The target is a carrier domain-containing protein from a Marinilabiliales bacterium.

Target sequence: MELLINDFISKIENEFDDVAPGSVKPETKFRDHFDWTSVNALVLFSMINVEYNVTLSAEDLHKSVTVEDLFNIIVSKTNNG

Starting antibody Fv, numbered sequentially along each chain: VH: QVQLKESGPGLVAPSQSLSITCTVSGFSDPNDGINWVRQPPGKGLEWLGMISGDGSTSYNSALKSRLSISKDNSKSQVFLKMNSLHTDDTARYYCARQVYTYIYYWGQGTTLTVSS VL: DIQMTQSPASLSASVGETVTITCRASGNVGDNLAWYQQKQGKSPQLLVYYTFWLKDGVPSRFSGSGSGTQYSLKINSLQPEDFGSYYCQHHYRGILTFGGGTKLEIK

The two are predicted to dock like this:
Amino acid sequence: MELLINDFISKIENEFDDVAPGSVKPETKFRDHFDWTSVNALVLFSMINVEYNVTLSAEDLHKSVTVEDLFNIIVSKTNNG
Amino acid sequence: QVQLKESGPGLVAPSQSLSITCTVSGFSDPNDGINWVRQPPGKGLEWLGMISGDGSTSYNSALKSRLSISKDNSKSQVFLKMNSLHTDDTARYYCARQVYTYIYYWGQGTTLTVSS
Amino acid sequence: DIQMTQSPASLSASVGETVTITCRASGNVGDNLAWYQQKQGKSPQLLVYYTFWLKDGVPSRFSGSGSGTQYSLKINSLQPEDFGSYYCQHHYRGILTFGGGTKLEIK
């Protein structure tokens, strides 16, 4: 299955009602753009797990700054599987 | 603010070797690459190769036997070496910083002329 | 290595016209495709990344589209400042590849 960053961005925008369409970009810093709470972090990671069958570690999150960073981790973990 | 500046010999004879230095100012991210791109007069862009923050290199397969890219992190410099020059290597040589997947920052380029 | 075939190689158009430049990849590059503009005597500048995202400051008359192996850059209502050369580019397995370029000349 080919992974597309623009599909990932769409899924993020659909997951959060307060996020305007087109406001999320590959270079978006997700901690600055979203209301970054423990609940919203869990929502994001749950979406990633459901949609991509990928579990992010705490280290993955600590090292990630942008939406593109998260996507690259997803690609890496699906390609290694 | 990221800036890149190329420095090279300007004029080199055929069969000689080229060495161009790219001086990078600004933050160096281990995941960002420094790319070398050349452009012959009146022609298109040709990617030569890149070096990532961790020192891994990749090269244009058509040129890789003649190319070497290295860096000196203590001086924030990246080096392009090219052997066995011929007149078709006459071009403007750019160094460019890749941010994530795409090149956001380009140097002004330096012209290399290969002539007898 | 993936090869990028760009067409047309050269294009003349009048101010106010809409032009489309195409790029064909020899293999599937998904949405990982960029467009650069190079004005005469200047370094290239990123216009479009990940197929259709405009870099900040790029006028909305520019738009990118495509998927798989076929991609396009469209310029609506062409302006005098739009002349120059345009290049598509992809990143694949650590390799960057540029298309051959399209020279856009304003009549």
């Amino acid at each position: 299955m080919e992974l597309l960053i623009n599909d990932f961005i769409s899924k993020i925008e659909n997951e959060f009602d307060d996020v305007a369409p087109g406001s999320v970009k590959p270079e978006t810093k997700f901690r600055d753009h979203f209301d970054w709470t423990s609940v919203n972090a869990l929502v994001l990671f749950s979406m990633i797990n459901v949609e991509y069958n990928v579990t992010l570690s705490a280290e993955d999150l600590h090292k990630s700054v942008t939406v593109e960073d998260l996507f690259n981790i997803i690609v890496s973990k699906t390609n290694n599987g | 603010q990221v800036q890149l500046k190329e420095s090279g010999p300007g004029l080199v004879a055929p069969s000689q070797s080229l060495s161009i230095t790219c001086t990078v100012s600004g933050f160096s991210d281990p995941n960002d690459g420094i790319n070398w791109v050349r452009q012959p007069p009146g022609k298109g862009l040709e990617w030569l190769g890149m070096i990532s923050g961790d020192g891994s290199t990749s090269y244009n397969s058509a040129l890789k036997s003649r190319l070497s890219i290295s860096k000196d992190n203590s001086k924030s410099q990246v080096f392009l070496k090219m052997n066995s020059l011929h007149t078709d290597d006459t071009a403007r040589y750019y160094c460019a910083r890749q941010v994530y997947t795409y090149i956001y920052y380009w140097g002004q380029g330096t012209t290399l002329t290969v002539s007898s | 290595d993936i090869q990028m075939t760009q067409s047309p190689a050269s294009l003349s158009a009048s101010v106010g016209e809409t032009v489309t430049i195409t790029c064909r990849a020899s293999g599937n590059v998904g949405d990982n495709l960029a467009w650069y503009q190079q004005k005469q005597g200047k370094s290239p500048q990123l216009l479009v990344y990940y197929t259709f995202w405009l870099k900040d400051g790029v006028p909305s008359r520019f738009s990118g589209s495509g998927s798989g192996t076929q991609y396009s850059l469209k310029i609506n209502s062409l302006q005098p400042e739009d002349f120059g050369s345009y290049y598509c580019q992809h990143h694949y397995r650590g390799i960057l590849t540029f298309g051959g370029g399209t020279k856009l000349e304003i009549k």

All structures and binding outcomes described here are computational predictions, not measurements.

## Mutant 1: VH Asp29 and Thr101

Calculations indicate that histidine in place of VH Asp29, with valine in place of VH Thr101, is neutral toward complex formation. Position 29 makes no lasting contact as either residue, and valine gives up only threonine's marginal contact with target Glu68. The starting design remains the baseline.

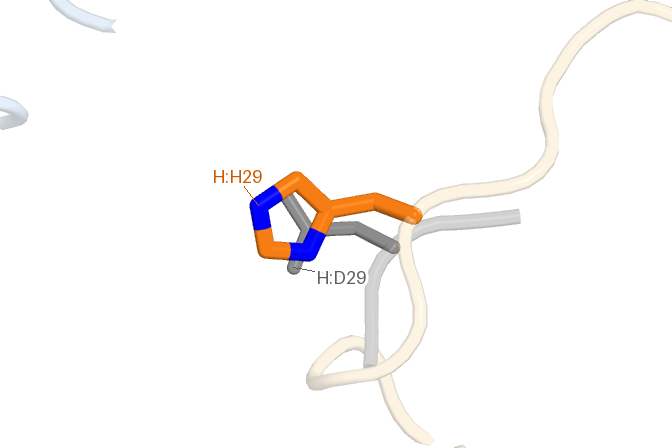
VH Asp29 to histidine, with the old binder overlaid on the new pose and no target residue nearby; close-ups show old side chains gray, new ones orange and target residues blue. Here and below, any dashes link polar atoms that lie close in one sampled model; the text counts only contacts that most of the models share.

## Mutant 2: VL Gly30

Modeling suggests that, with arginine in place of VL Gly30, the binder loses much of its affinity. The glycine, in CDR-L1, just grazes target Glu2 and Leu4. Arginine could in principle pair with the glutamate, but no reliable pose emerges, perhaps because the loop cannot accommodate a long side chain here.

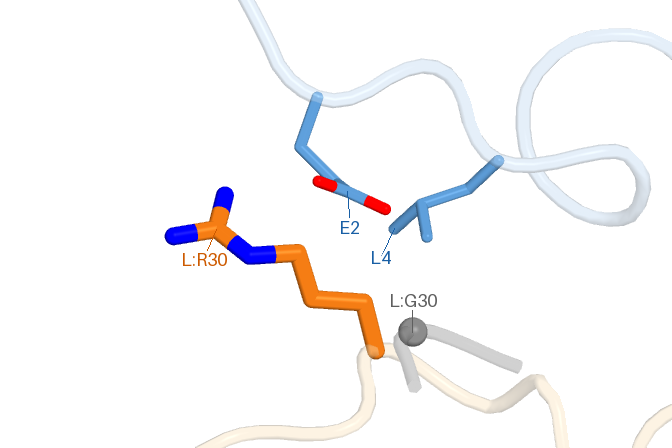
VL Gly30 to arginine, beside target Glu2 and Leu4.

## Mutant 3: VH Tyr100 and VL Tyr50

Here aspartate in place of VH Tyr100, with asparagine in place of VL Tyr50, sharply lowers predicted binding. In the baseline, both rings rest against target Glu68. VL Tyr50 also packs against target Ile5 and Pro26 and hydrogen-bonds to Glu68 and, through backbone, to Asn6. The mutant has no dependable pose. Lost packing and a new negative charge near Glu68 are both plausible causes.

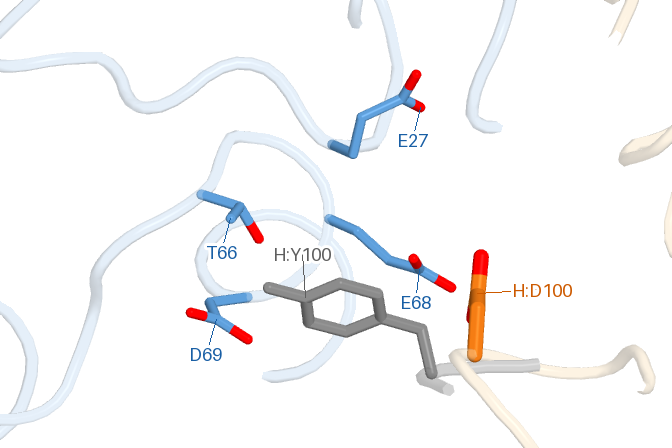
VH Tyr100 to aspartate, overlaid on the baseline pose, with target Glu27, Thr66, Glu68 and Asp69.

## Mutant 4: VH Tyr100 and VL Asp31

Isoleucine in place of VH Tyr100, with glutamate in place of VL Asp31, is predicted to be highly detrimental to binding. VL Asp31 lies against target Leu4 and hydrogen-bonds to the backbone of Ile5 and Asn6, as well as to the Asn6 side chain. Glutamate's extra methylene may disrupt this close fit, while isoleucine removes the ring beside target Glu68. No pose is convincing, and the two effects cannot be separated.

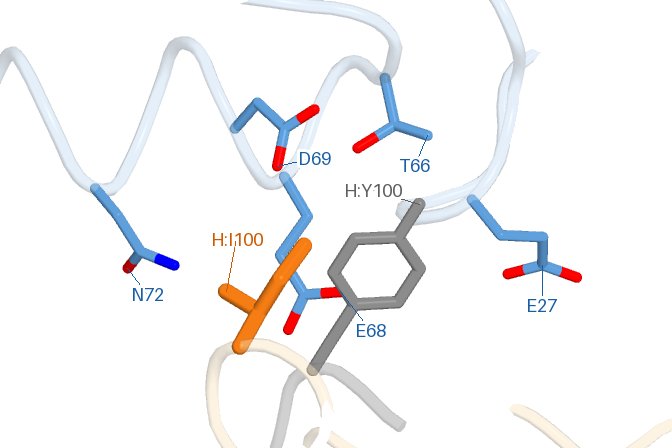
VH Tyr100 to isoleucine, with target Glu27, Thr66, Glu68, Asp69 and Asn72.

## Mutant 5: VL Tyr49 and Trp53

With asparagine in place of both VL Tyr49 and VL Trp53, the binder is expected to perform like the baseline. Tryptophan's hydrogen bond to target Asn6 and its packing against Ile9, Val24 and Lys25 disappear, and VL Asn49 only brushes target Glu68. However, VL Asn53 takes over the tyrosine's role, contacting target Pro26 and hydrogen-bonding to Glu27, while VL Leu54 gains a backbone hydrogen bond with target Lys25. This rearrangement may offset the losses. The baseline is unchanged.

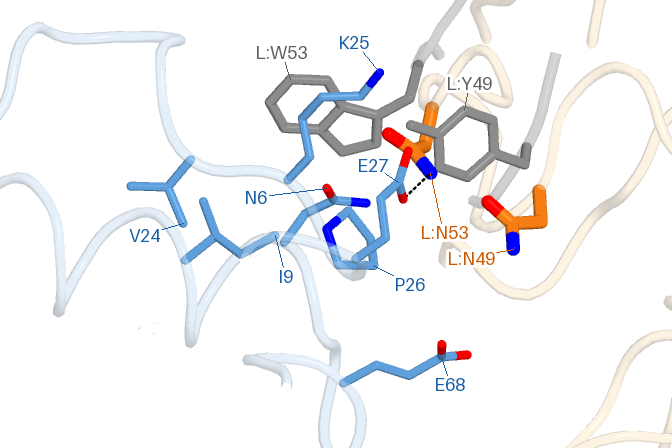
VL Trp53 and Tyr49 to asparagine, with target Asn6, Ile9, Val24 through Glu27, and Glu68.

## Mutant 6: VL Tyr49 and Tyr50

A mutant with glycine in place of VL Tyr49 and serine in place of VL Tyr50 falls far below the baseline in predicted binding. Both rings that cover target Pro26 are gone, and the complex cannot be placed with confidence. Since VL Tyr49 was replaceable in mutant 5, suspicion falls on VL Tyr50, although glycine may carry its own cost.

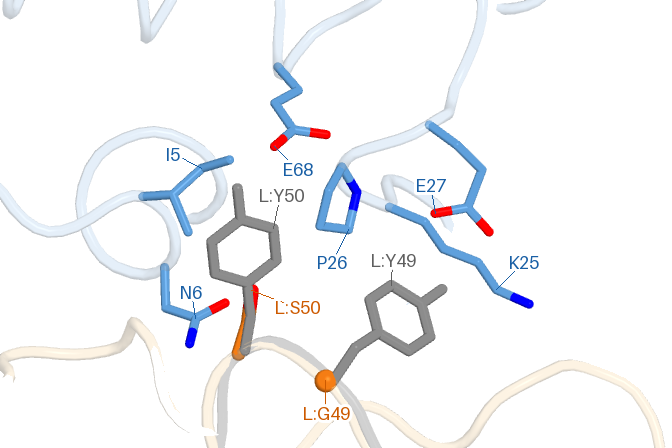
VL Tyr50 to serine and Tyr49 to glycine, overlaid on the baseline pose, with target Ile5, Asn6, Lys25, Pro26, Glu27 and Glu68.

## Mutant 7: VL Asn28 and Gly30

Calculations indicate that histidine in place of both VL Asn28 and VL Gly30 strongly disfavors complex formation. Both original residues lightly touch target Glu2, and the mutant yields no trustworthy pose. Crowding at position 30 would agree with mutant 2, though position 28 may contribute.

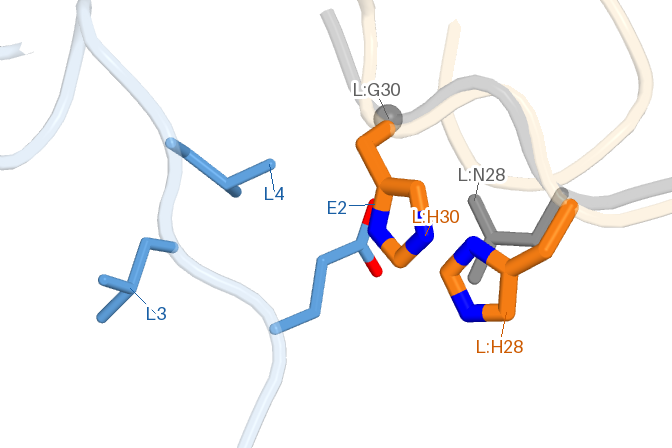
VL Gly30 and Asn28 to histidine, overlaid on the baseline pose, with target Glu2, Leu3 and Leu4.

## Mutant 8: VL Gly30

Modeling suggests that, with glutamine in place of VL Gly30, affinity drops steeply. No settled pose replaces the light contact with target Glu2 and Leu4. Glutamine is uncharged, so the likelier problem is bulk, or a backbone conformation that only glycine readily adopts.

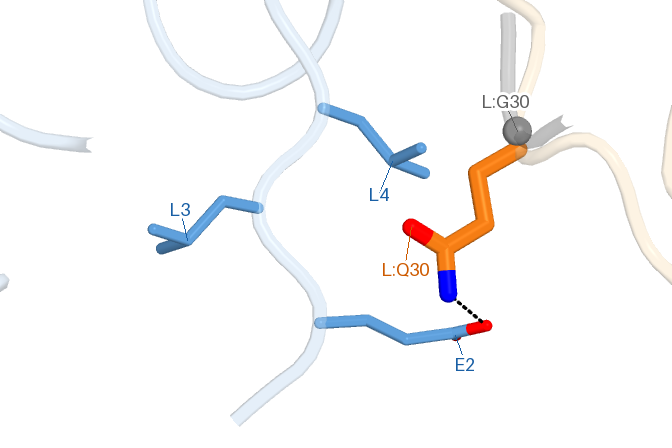
VL Gly30 to glutamine, beside target Glu2, Leu3 and Leu4.

## Mutant 9: VH Tyr100 and VL Gly30

Here methionine in place of VH Tyr100, with aspartate in place of VL Gly30, greatly lowers predicted binding. The pose is again uncertain. Losing the glycine could suffice, as in mutants 2 and 8, so little is learned about methionine next to target Glu68.

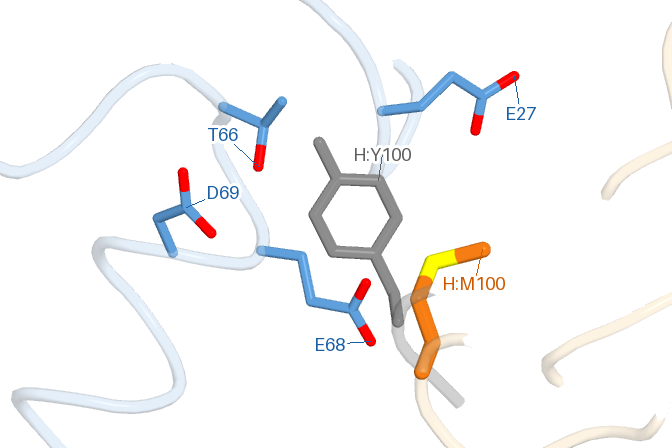
VH Tyr100 to methionine, with target Glu27, Thr66, Glu68 and Asp69.

## Mutant 10: VH Tyr100

Histidine in place of VH Tyr100 is predicted to be beneficial for binding. The imidazole preserves the packing against target Glu68 and adds a hydrogen bond to Asp69. A flat ring that can donate a hydrogen bond appears to suit this acidic stretch of helix. This mutant becomes the baseline.

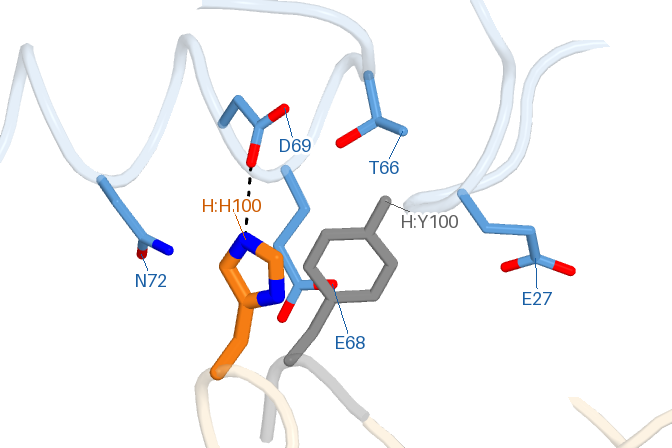
VH Tyr100 to histidine, with target Glu27, Thr66, Glu68, Asp69 and Asn72.

## Mutant 11: VL Thr51

With valine in place of VL Thr51, the binder is expected to outperform the baseline. Neither residue holds a contact with the target, but VL Asn28 gains a hydrogen bond to target Glu2. Exchanging a hydroxyl for a methyl may subtly reposition neighboring CDR-L1, though the contacts do not establish this. The valine is carried forward.

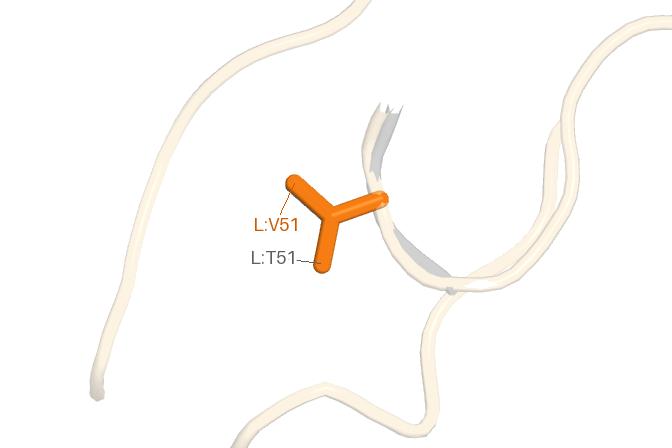
VL Thr51 to valine, with no target residue close enough to draw.

## Mutant 12: VH Tyr102 and VL Phe52

A mutant with arginine in place of VH Tyr102 and isoleucine in place of VL Phe52 surpasses the baseline in predicted binding. Where tyrosine had no stable contact, arginine forms a salt bridge with target Glu68. Isoleucine packs against target Asn6 as phenylalanine did. Meanwhile, VH His100 gains a hydrogen bond to target Asn72, and VH Thr101 loses one to Glu68. Charge pairing is an attractive explanation, but neither mutation is tested alone. Both enter the baseline.

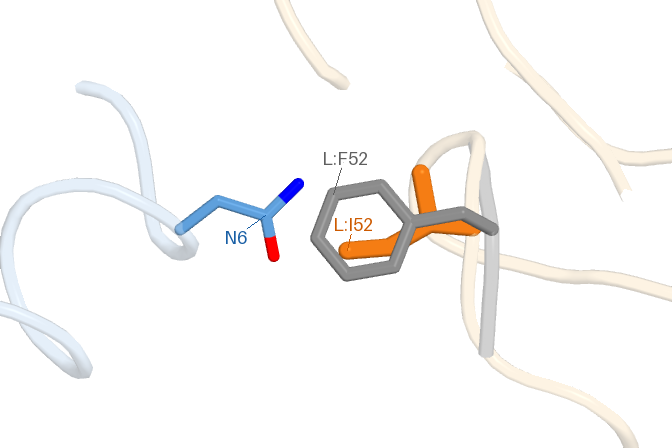
VL Phe52 to isoleucine, beside target Asn6.

## Mutant 13: VH His100 and VL Gly94

Calculations indicate that tyrosine in place of VH His100, with asparagine in place of VL Gly94, favors complex formation. Histidine packs against target Glu68 and hydrogen-bonds to Asn72, whereas the restored tyrosine packs against both and hydrogen-bonds to Asp69. VL position 94 stays out of contact. Given mutant 10, the preferred ring may depend on its neighbors, now including VH Arg102, or the asparagine may help indirectly. Both mutations are kept.

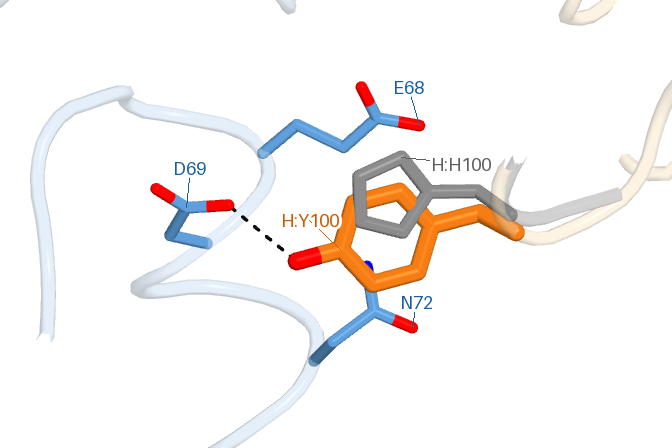
VH His100 to tyrosine, with target Glu68, Asp69 and Asn72.

## Mutant 14: VH Gly33

Modeling suggests that, with lysine in place of VH Gly33, the binder retains its affinity. Neither residue engages the target, so the added positive charge apparently finds no acidic partner. The baseline stands.

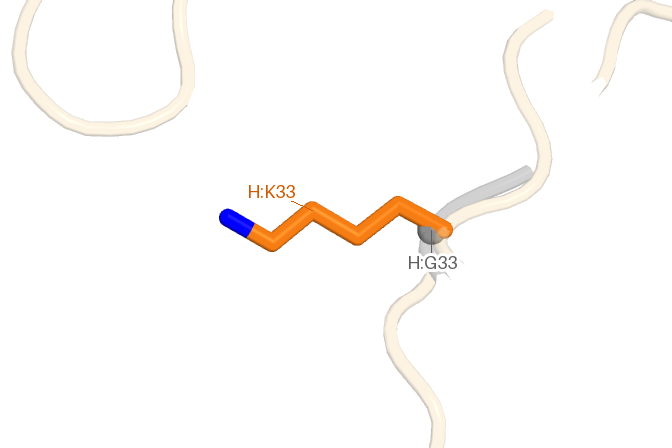
VH Gly33 to lysine, with no target residue nearby.

## Mutant 15: VH Asp29 and Asn31

Here histidine in place of VH Asp29, with glutamate in place of VH Asn31, keeps predicted binding steady. These CDR-H1 positions form no persistent contacts before or after, which probably explains their tolerance. Neither mutation is adopted.

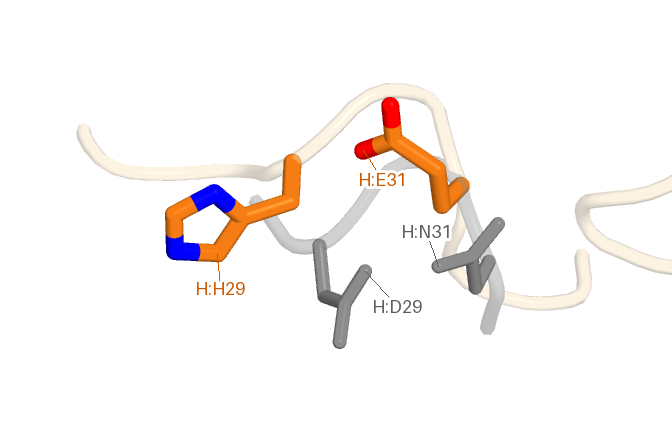
VH Asp29 to histidine and Asn31 to glutamate, with no target residue nearby.

## Mutant 16: VH Arg102 and VL Tyr50

Glycine in place of VH Arg102, with arginine in place of VL Tyr50, is predicted to be severely detrimental to binding. In the baseline, VH Arg102 forms salt bridges with both target Glu27 and Glu68. The mutant loses these, along with the ring against target Ile5 and Pro26, and has no credible pose. An arginine at VL position 50 does not appear to compensate.

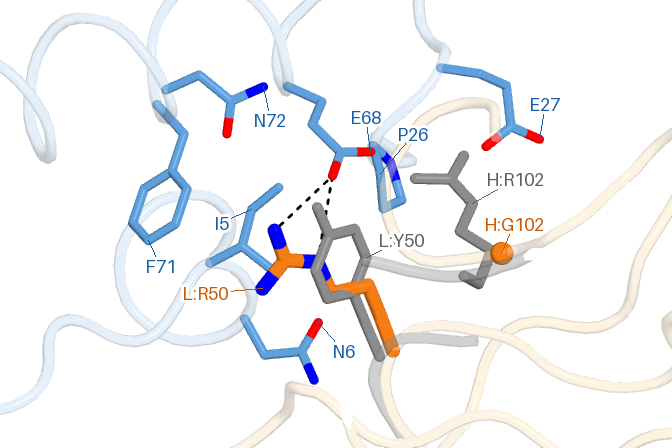
VL Tyr50 to arginine and VH Arg102 to glycine, with target Ile5, Asn6, Pro26, Glu27, Glu68, Phe71 and Asn72.

## The final design

The best design is mutant 13, which has a confidently modeled interface and far better predicted binding than the start. It differs by VH Arg102 and VL Val51, Ile52 and Asn94.

Final sequence: VH: QVQLKESGPGLVAPSQSLSITCTVSGFSDPNDGINWVRQPPGKGLEWLGMISGDGSTSYNSALKSRLSISKDNSKSQVFLKMNSLHTDDTARYYCARQVYTRIYYWGQGTTLTVSS VL: DIQMTQSPASLSASVGETVTITCRASGNVGDNLAWYQQKQGKSPQLLVYYVIWLKDGVPSRFSGSGSGTQYSLKINSLQPEDFGSYYCQHHYRNILTFGGGTKLEIK

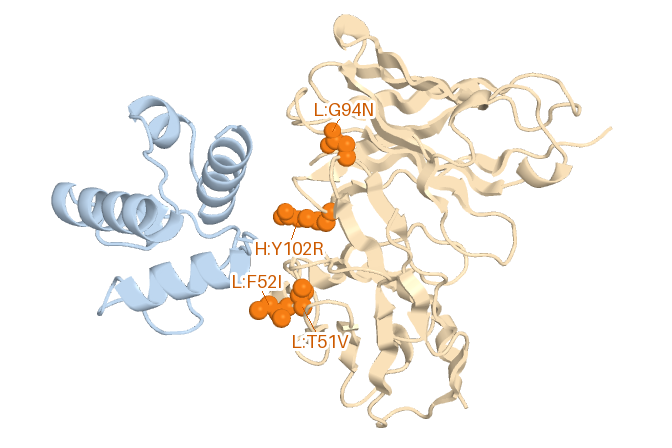
The final complex, with the target pale blue, the binder pale orange and side chains that differ from the start as orange spheres.

## What the target wants

The predictions favor hydrogen-bond donors and positive charge facing the target's acidic residues. VH Arg102 spans target Glu27 and Glu68, VH Tyr104 hydrogen-bonds to Glu27, and a polar ring at VH position 100, tyrosine or histidine, lies along Glu68 and can reach Asp69 or Asn72.

Near the target's N-terminus, the models favor a compact CDR-L1, with VL Asn28 bonded to target Glu2, glycine at VL position 30, and VL Asp31 bonded to target Ile5 and Asn6. VL Tyr50 links the two regions, with VL Val51 beside it and a hydrophobic side chain at VL position 52 against target Asn6. VL Tyr49 and Trp53 cover target Pro26 but tolerate joint replacement by asparagine. The tested CDR-H1 positions appear to matter little.

The clearest thing to avoid is a side chain at VL position 30. Replacing VL Tyr50, lengthening VL Asp31 and removing the ring at VH position 100 also accompany large predicted losses, though each is seen only alongside another mutation. VL Asp56 remains near the like-charged target Glu27, a possible liability that is untested.